# Nanobody replacements against a winged helix-turn-helix domain-containing protein

The target was a winged helix-turn-helix domain-containing protein from Alphaproteobacteria.

Target sequence: MTWTFGDFHLDPDRFLLVRRGAAVSLEPQVLALLIHLVQNHHRMVSKDEIVDVVWQGQAVSDASISSRIRSARQAVDDDGARQAVIQTVYGRGFRFVAAVSTASPHHRHDRLRARWSMRPPTR

Starting nanobody (VHH, numbered sequentially along the chain): QVQLQESGGGLVQAGGSLRLSCKASGISLRFLVMTWYRQAPGKERELVALINPKGETYTVDSVKGRFTISRDNVQNTVYLEMNNLKPEDTAVYYCNAVAGPNYGSYWGQGTQVTVSS

Here is the predicted structure of the unmutated complex.
């Protein structure tokens, strides 16, 4: 599933952020953070949840979290003053607030592909 | 314990070729997003190429057509084949692996590539 906001395209399966046809270069942890925020754009994401996703639950400082949020904002042409894409919910966490849409593969009309999935796989 | 070990860097004349290897241990790279980054002196580390578990690849425009990423699941190794090298390709090249739904990542120590004019 690919996510679109502004002129950005985010593809979690390829682990890519693209703007105007070119990959945005960013650190893998920053991209992981951004993917998680976009996938949960309907709600606030707590600091503890971010630590679980980005650092696999390892103890980290608030400064480390803030550094990754700053980098995520920079990657999507946002900043801490504007918070037009990533909003801080002070004392709680962060929320992706830009308008986002999704694209899915066109396979809802392919009944033959759905039919073959009912057969046990041969190995 | 997970380790990534890059190799294959060195000094090469412009127009030449190198093949970088990234051997993984402690984890099967079959299920990972594997990425090459590079960092030139005084520059930020930048994306070069990636390969996902499905075998889909992406290569940045500056090296498209010259660099090819590939994977050998039997050898647990990812390669970066670099052809028609240019002085601006001079950098330390880093291998990165992104694991599963938790997006944990692992880095190698890097291998130097130097392209002389």
């Amino acid at each position: 599933m690919t996510w679109t906001f502004g002129d950005f395209h985010l593809d979690p399966d390829r682990f890519l952020l693209v703007r105007r046809g070119a990959a945005v270069s960013l650190e893998p942890q920053v991209l992981a953070l951004l993917i998680h925020l976009v996938q949960n754009h309907h709600r606030m994401v707590s600091k503890d949840e971010i630590v679980d996703v980005v650092w696999q639950g390892q103890a980290v400082s608030d400064a480390s979290i803030s550094s990754r949020i700053r980098s995520a904002r920079q990657a999507v042409d946002d900043d801490g003053a504007r918070q037009a894409v990533i909003q801080t919910v002070y004392g709680r966490g962060f929320r992706f607030v830009a308008a986002v849409s999704t694209a899915s593969p066109h396979h809802r009309h392919d009944r033959l592909r759905a039919r073959w999935s009912m057969r046990p796989p041969t190995r | 314990q997970v380790q990534l070990q890059e190799s294959g860097g060195g000094l090469v004349q412009a127009g030449g070729s190198l093949r970088l290897s990234c051997k993984a241990s402690g984890i099967s790279l079959r299920f990972l997003v594997m990425t090459w980054y590079r960092q030139a002196p005084g520059k930020e580390r930048e994306l070069v190429a990636l390969i996902n578990p499905k075998g889909e690849t992406y290569t940045v425009d500056s090296v498209k057509g010259r660099f090819t990423i590939s994977r050998d699941n039997v050898q647990n190794t990812v390669y970066l084949e670099m052809n028609n090298l240019k002085p601006e390709d001079t950098a330390v090249y880093y291998c990165n692996a992104v694991a599963g739904p938790n997006y944990g990542s692992y880095w190698g120590q890097g291998t130097q590539v130097t392209v002389s004019s």

All structures and outcomes reflect a prediction model's view of the interface and were not measured in a laboratory.

## Trial 1: N96W+V98Y+N102I+Y103I

Our model suggested that N96W+V98Y+N102I+Y103I hindered recognition of the target. In the starting binder's CDR3, N96 lay against target P28, V98 against target F15, and Y103 against target F15, A32 and I35, while N102 grazed target V53 and Q56. The variant could not be placed reliably. Larger rings at 96 and 98 may have crowded the site, but no single replacement could be blamed. The starting design was retained.

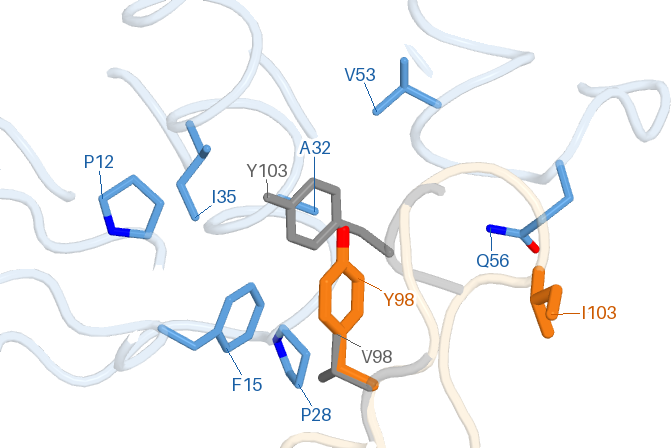
Y103I and V98Y overlaid on the earlier pose near target F15, P28, A32 and I35, with old side chains gray, new ones orange and target residues blue. Dashes in these pictures mark polar contacts in a single prediction; only those that persist from model to model count as bonds in the text.

## Trial 2: T59E

T59E left the binder's predicted hold on the target about as it was. Neither threonine nor glutamate at this CDR2 position made a lasting contact, so the added charge apparently had no partner. It was not kept.

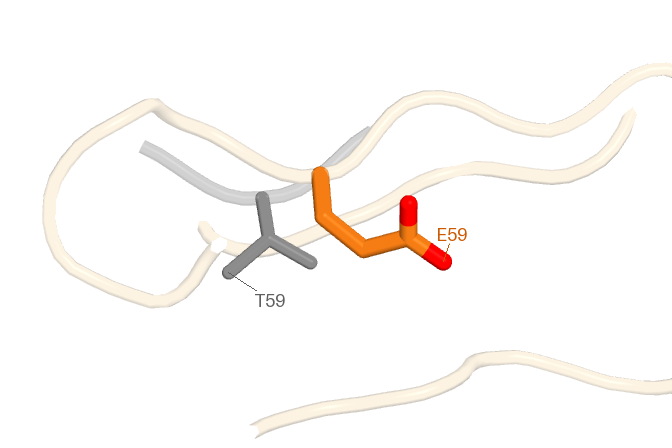
T59E, with no target residue close enough to be drawn.

## Trial 3: V33I+L50V+Y58F+S105N

According to the structural model, V33I+L50V+Y58F+S105N increased binding. Binder I33 in CDR1 still rested on target F15, and V50 in CDR2 on target L16. Binder F58, also in CDR2, stayed against target L16 and A23 but, lacking a hydroxyl, lost the hydrogen bond to the A23 backbone. Position 105 in CDR3 still only brushed target P28 and Q29. The contacts did not explain the gain, and all four replacements were carried forward.

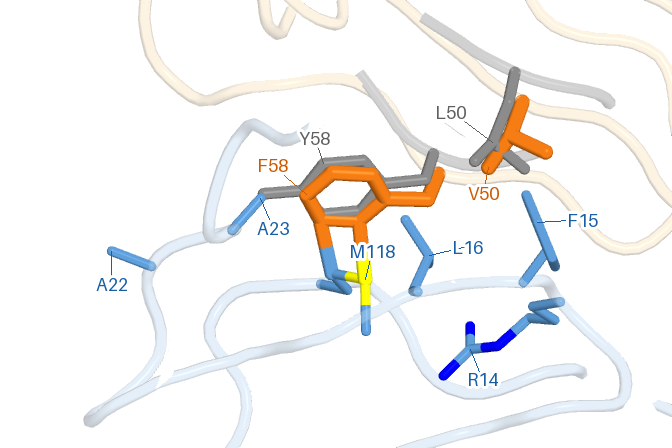
Y58F and L50V near target R14, F15, L16 and A23.

## Trial 4: G104D

The G104D variant was predicted to bind tighter than the best design so far. Glycine at this CDR3 position had scarcely reached target Q56, whereas aspartate lay against it and formed a hydrogen bond, as a carboxylate readily does with a glutamine amide. The binder also shifted, bringing its N105 against target P28. Either change may have helped, and G104D was kept.

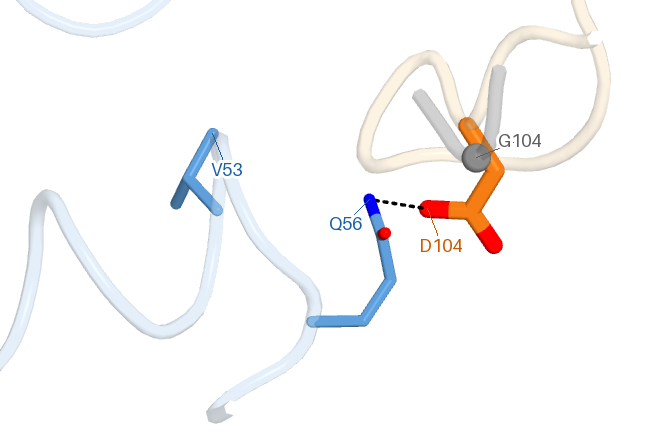
G104D beside target V53 and Q56.

## Trial 5: Y103N

Our model suggested that Y103N greatly hindered recognition. Binder Y103 had covered the nonpolar patch of target F15, A32 and I35, and with the small, polar asparagine no dependable pose emerged. This version of the binder seemed to rely on the tyrosine, which stayed.

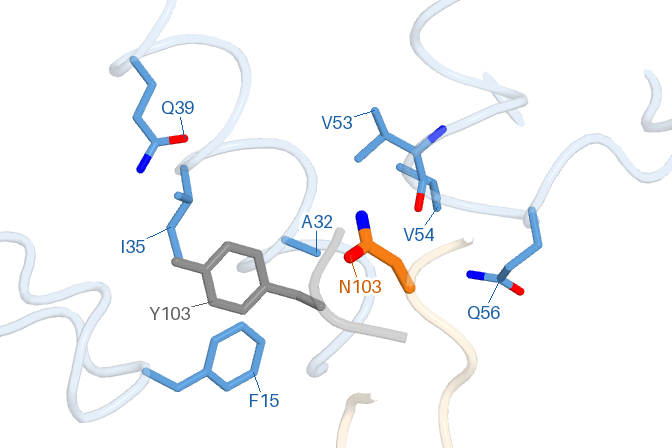
Y103N overlaid on the earlier pose near target F15, A32, I35 and V53.

## Trial 6: F58M

F58M left the modelled hold much looser than that of the best design so far. Binder F58 had rested on target L16 and A23, but the methionine variant's position was uncertain. Methionine is also hydrophobic, so the flat, rigid shape of the ring probably mattered. F58 was retained.

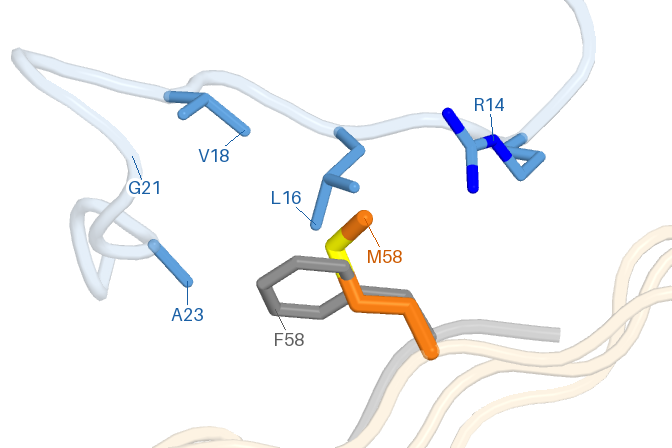
F58M overlaid on the earlier pose near target R14, L16 and A23.

## Trial 7: T57Y+V98Q+Y103L

According to the structural model, T57Y+V98Q+Y103L decreased binding. The binder adopted a different pose. Its CDR2 residue 57 traded a backbone hydrogen bond with target R14 for a backbone bond with target S117 and contact with R119. Binder Q98 left target F15, hydrogen-bonded to E27 and R68, and touched Q29. Binder L103 moved from the F15 patch to target W55, V60, S64 and R68, bonding to the last through its backbone. These contacts evidently did not compensate for the original ones, and the set was dropped.

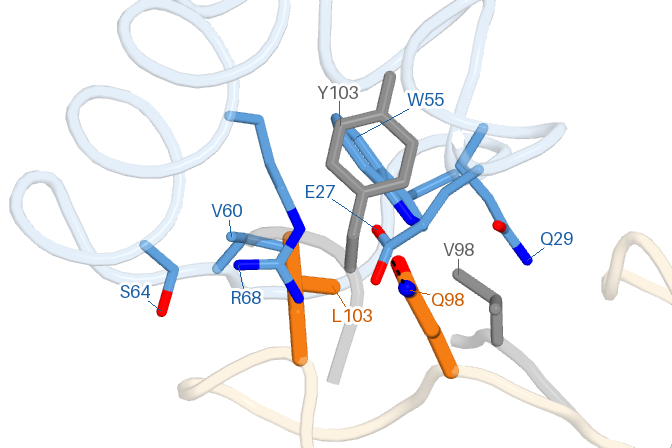
Y103L and V98Q near target E27, Q29, W55 and R68, with the old binder laid onto the new pose.

## Trial 8: N52S

The N52S variant was predicted to bind far more weakly than the best design so far. Binder N52, in CDR2, had hydrogen-bonded to the backbone of target D13 and leaned on R14. Serine gave no credible placement, perhaps because it was too short to make that bond. It was discarded.

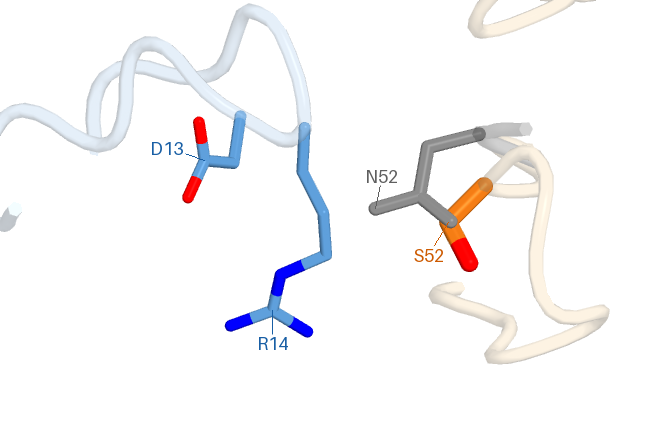
N52S overlaid on the earlier pose beside target D13 and R14.

## Trial 9: N52E

Our model suggested that N52E strongly hindered recognition. The bond to target D13 disappeared, and glutamate only skimmed target R14 despite their opposite charges. The binder shifted, and its N102 met target V53. Glutamate is longer than asparagine and cannot donate a hydrogen bond to a backbone carbonyl, which may explain the loss. N52 stayed.

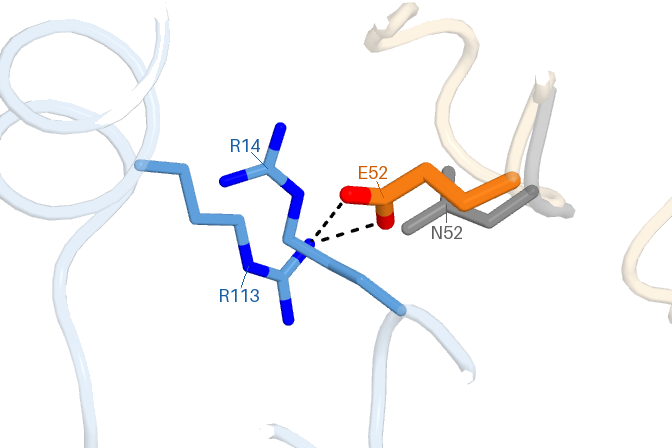
N52E near target R14 and R113, with the old binder laid onto the new pose.

## Trial 10: Y103F

Y103F left the predicted hold far looser than that of the best design so far. Phenylalanine retained the ring that had covered target F15, A32 and I35, yet the complex could not be modelled with confidence. The hydroxyl of binder Y103 had no identified bond, so the contacts did not explain this result. Y103F was not kept.

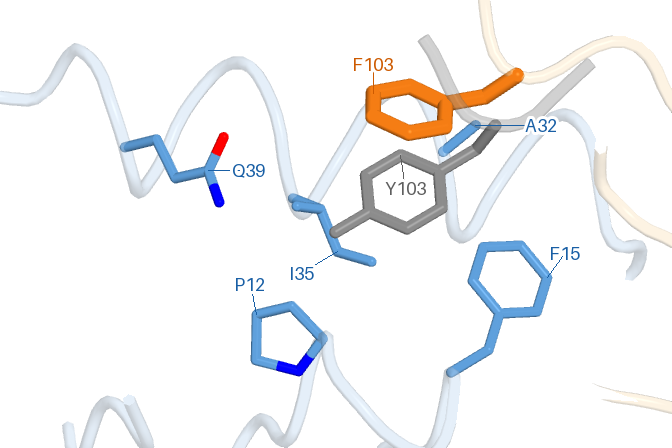
Y103F overlaid on the earlier pose near target F15, A32, I35 and Q39.

## Trial 11: V50N+V98I

According to the structural model, V50N+V98I increased binding. Binder V50 had by then made only a glancing contact with target R14, whereas N50 hydrogen-bonded to that residue's backbone. Binder I98 kept valine's contact with target F15, and the pose shifted. An amide suits exposed backbone and isoleucine offers more nonpolar surface, but their contributions were not separated. Both were carried forward.

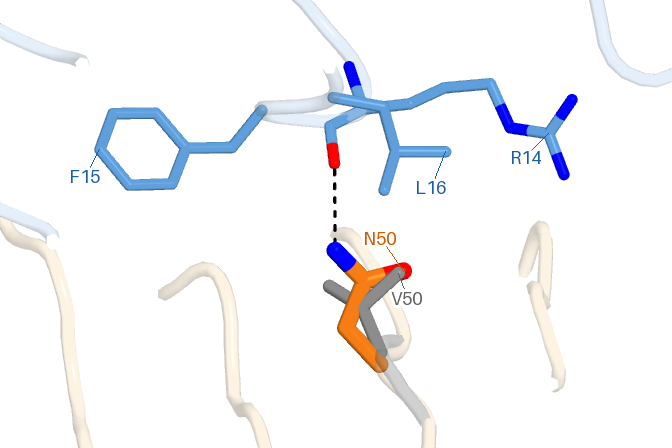
V50N beside target R14, F15 and L16, with the old binder laid onto the new pose.

## Trial 12: D104G

The D104G variant was predicted to bind tighter than the best design so far. Restoring glycine gave up the aspartate's hydrogen bond and close contact with target Q56. However, the pose shifted: binder N96 and I98 gained contact with target P28, and the backbone of binder Y103 bonded to Q56. Aspartate had helped earlier, but with N50 and I98 present, a flexible glycine may have let CDR3 settle better. The reversion was kept.

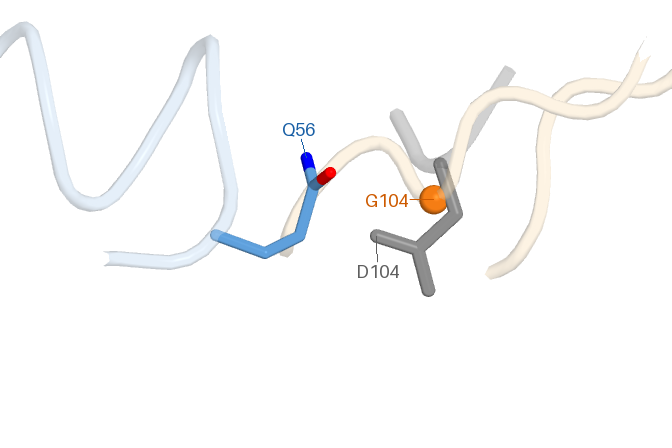
D104G beside target Q56.

## Trial 13: N52D+F58Y+N96I+N102Y

Our model suggested that N52D+F58Y+N96I+N102Y severely hindered recognition. Beforehand, binder N52 had bonded to the target D13 backbone, F58 had covered target L16 and A23, N96 had touched target P28, and the N102 backbone had bonded to target Q56. The variant had no trustworthy pose. Losing the amide at 52 was a plausible cause, given the serine and glutamate results, but was not tested alone here. None of the four was kept.

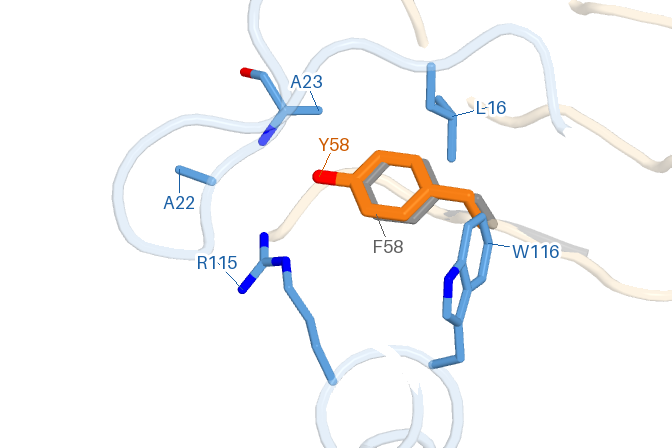
F58Y overlaid on the earlier pose near target L16, A22 and A23.

## Trial 14: N50V+T59E+Y103N

N50V+T59E+Y103N left the computed hold much looser than that of the best design so far. Valine at binder position 50 lost the bond to the target R14 backbone and only grazed R14, F15 and L16, while E59 made no stable contact. Binder N103 retained tyrosine's contact with target V53 and its backbone bond to Q56, but no longer reached F15 or A32. In the framework, Y37 gained a bond to the target L26 backbone and L47 met target S25. The losses at 50 and 103 apparently outweighed these gains, and the set was dropped.

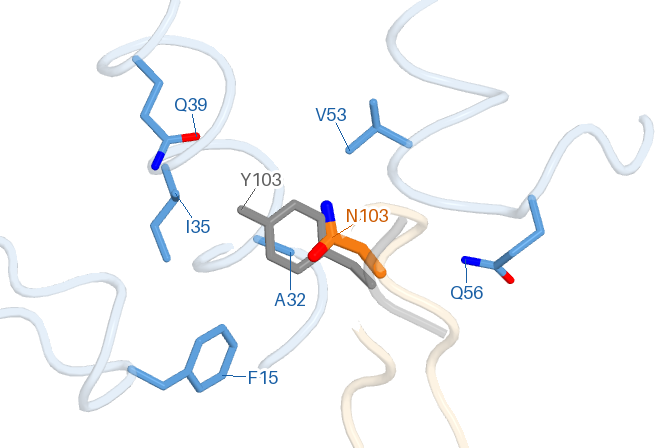
Y103N near target F15, A32, V53 and Q56.

## Trial 15: I33V+N50L+F58Y

According to the structural model, I33V+N50L+F58Y sharply decreased binding. These replacements restored three starting residues, altering the binder's contacts with target F15 (from I33), the R14 backbone (from N50), and L16 and A23 (from F58). No reliable pose resulted. Leucine's side chain cannot form hydrogen bonds, although the other reversions may also have contributed. The best design so far was unchanged.

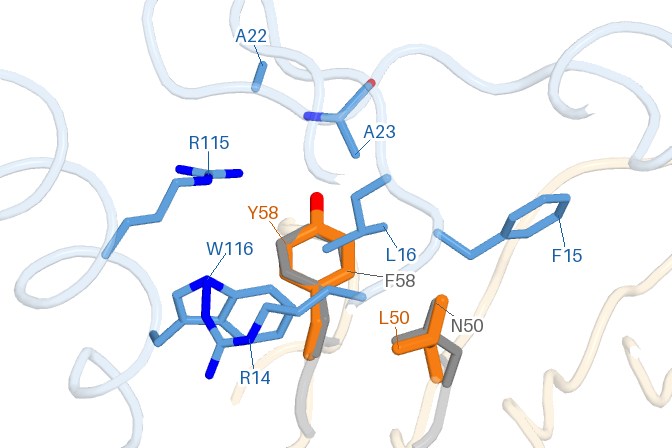
F58Y and N50L overlaid on the earlier pose near target R14, F15, L16 and A23.

## Trial 16: T59E+G100L+Y103N

The T59E+G100L+Y103N variant was predicted to bind tighter than the best design so far. Binder positions 59 and 100 (CDR3) had no lasting target contact before or after. Binder N103 gave up tyrosine's packing against target F15 and V53, but still touched A32, kept its backbone bond to Q56 and added a hydrogen bond to the V53 backbone. Binder N50 gained a bond to the target F15 backbone, and the framework contacts of Y37 with target L26 and L47 with target S25 appeared again.

This variant differed from that of trial 14 only in having N50 and L100. Asparagine at 103 therefore seemed to depend on support from one or both, through the extra backbone bonds or an effect on loop shape. All three replacements were kept.

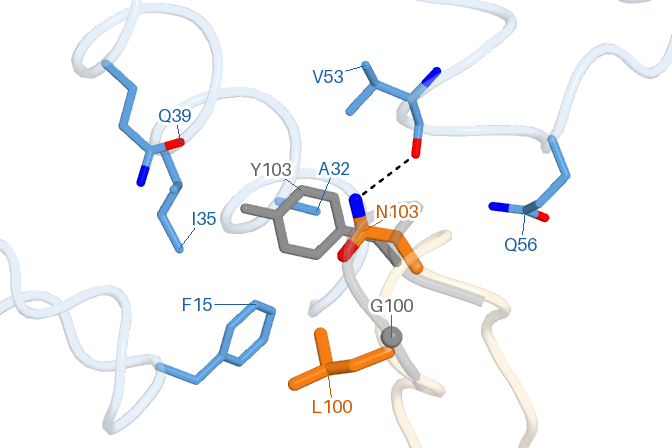
Y103N and G100L, with target F15, A32, V53 and Q56.

## Trial 17: G104I

Our model suggested that G104I hindered recognition. Isoleucine lay against target Q56, which glycine had hardly touched, but binder Y37 and N50 lost their bonds to the backbones of target L26 and F15, respectively. The branched side chain may have altered how the binder sat, at the expense of distant contacts. G104 was retained.

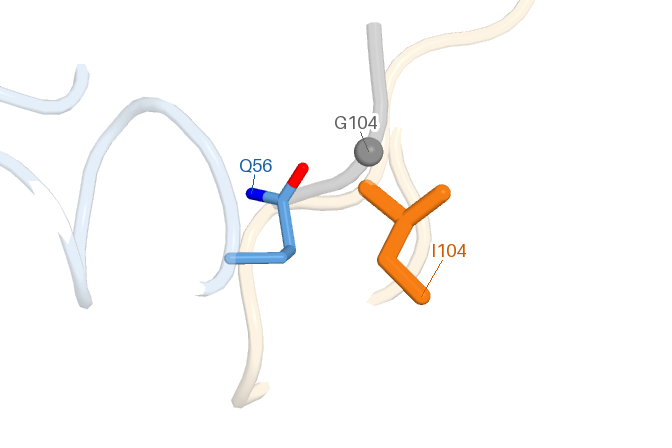
G104I beside target Q56.

## The final design

The best design overall came from trial 16 and differed from the start by V33I+L50N+Y58F+T59E+V98I+G100L+Y103N+S105N. It was predicted to bind far better than the starting nanobody, with a confidently modelled interface.

Final sequence: QVQLQESGGGLVQAGGSLRLSCKASGISLRFLIMTWYRQAPGKERELVANINPKGETFEVDSVKGRFTISRDNVQNTVYLEMNNLKPEDTAVYYCNAIALPNNGNYWGQGTQVTVSS

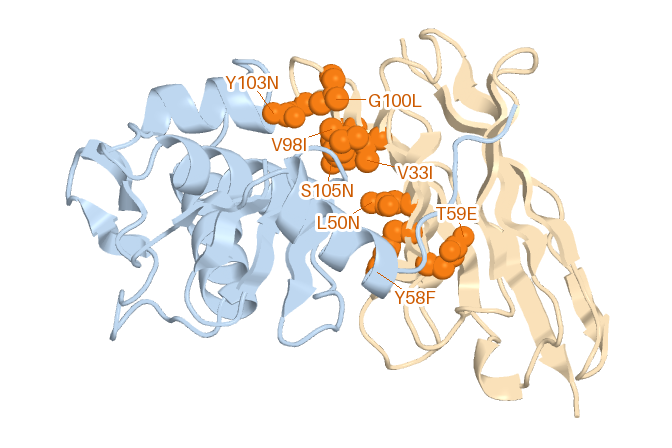
The final complex, with the target pale blue, the binder pale orange and side chains that differ from the start as orange spheres.

## What the target wants from a binder

The predictions favored nonpolar cover for the target's strand residues F15 and L16 and its helical P28. Binder I33 and I98 lay on F15, and F58 on L16 and A23, while I98, N96, Y37 and W107 surrounded P28. The framework, never varied, added a salt bridge from binder R45 to target E27 and hydrogen bonds from Y37 and L47 to target L26 and S25.

They also favored short amides facing the target's backbone: binder N52 for D13, N50 for R14 and F15, and N103 for V53. Position 103 depended on its surroundings, with tyrosine preferred until asparagine arrived alongside N50, E59 and L100. With N50 and I98 present, glycine was favored at 104, and the backbones of binder residues 102 and 103 held target Q56.

The predictions argued against serine or glutamate at binder position 52, methionine at 58, phenylalanine at 103, and aspartate or isoleucine at 104 in the later designs. Both sets that returned position 50 to an aliphatic residue also fared poorly. An added local contact was not favored when it came at the cost of contacts elsewhere in the interface.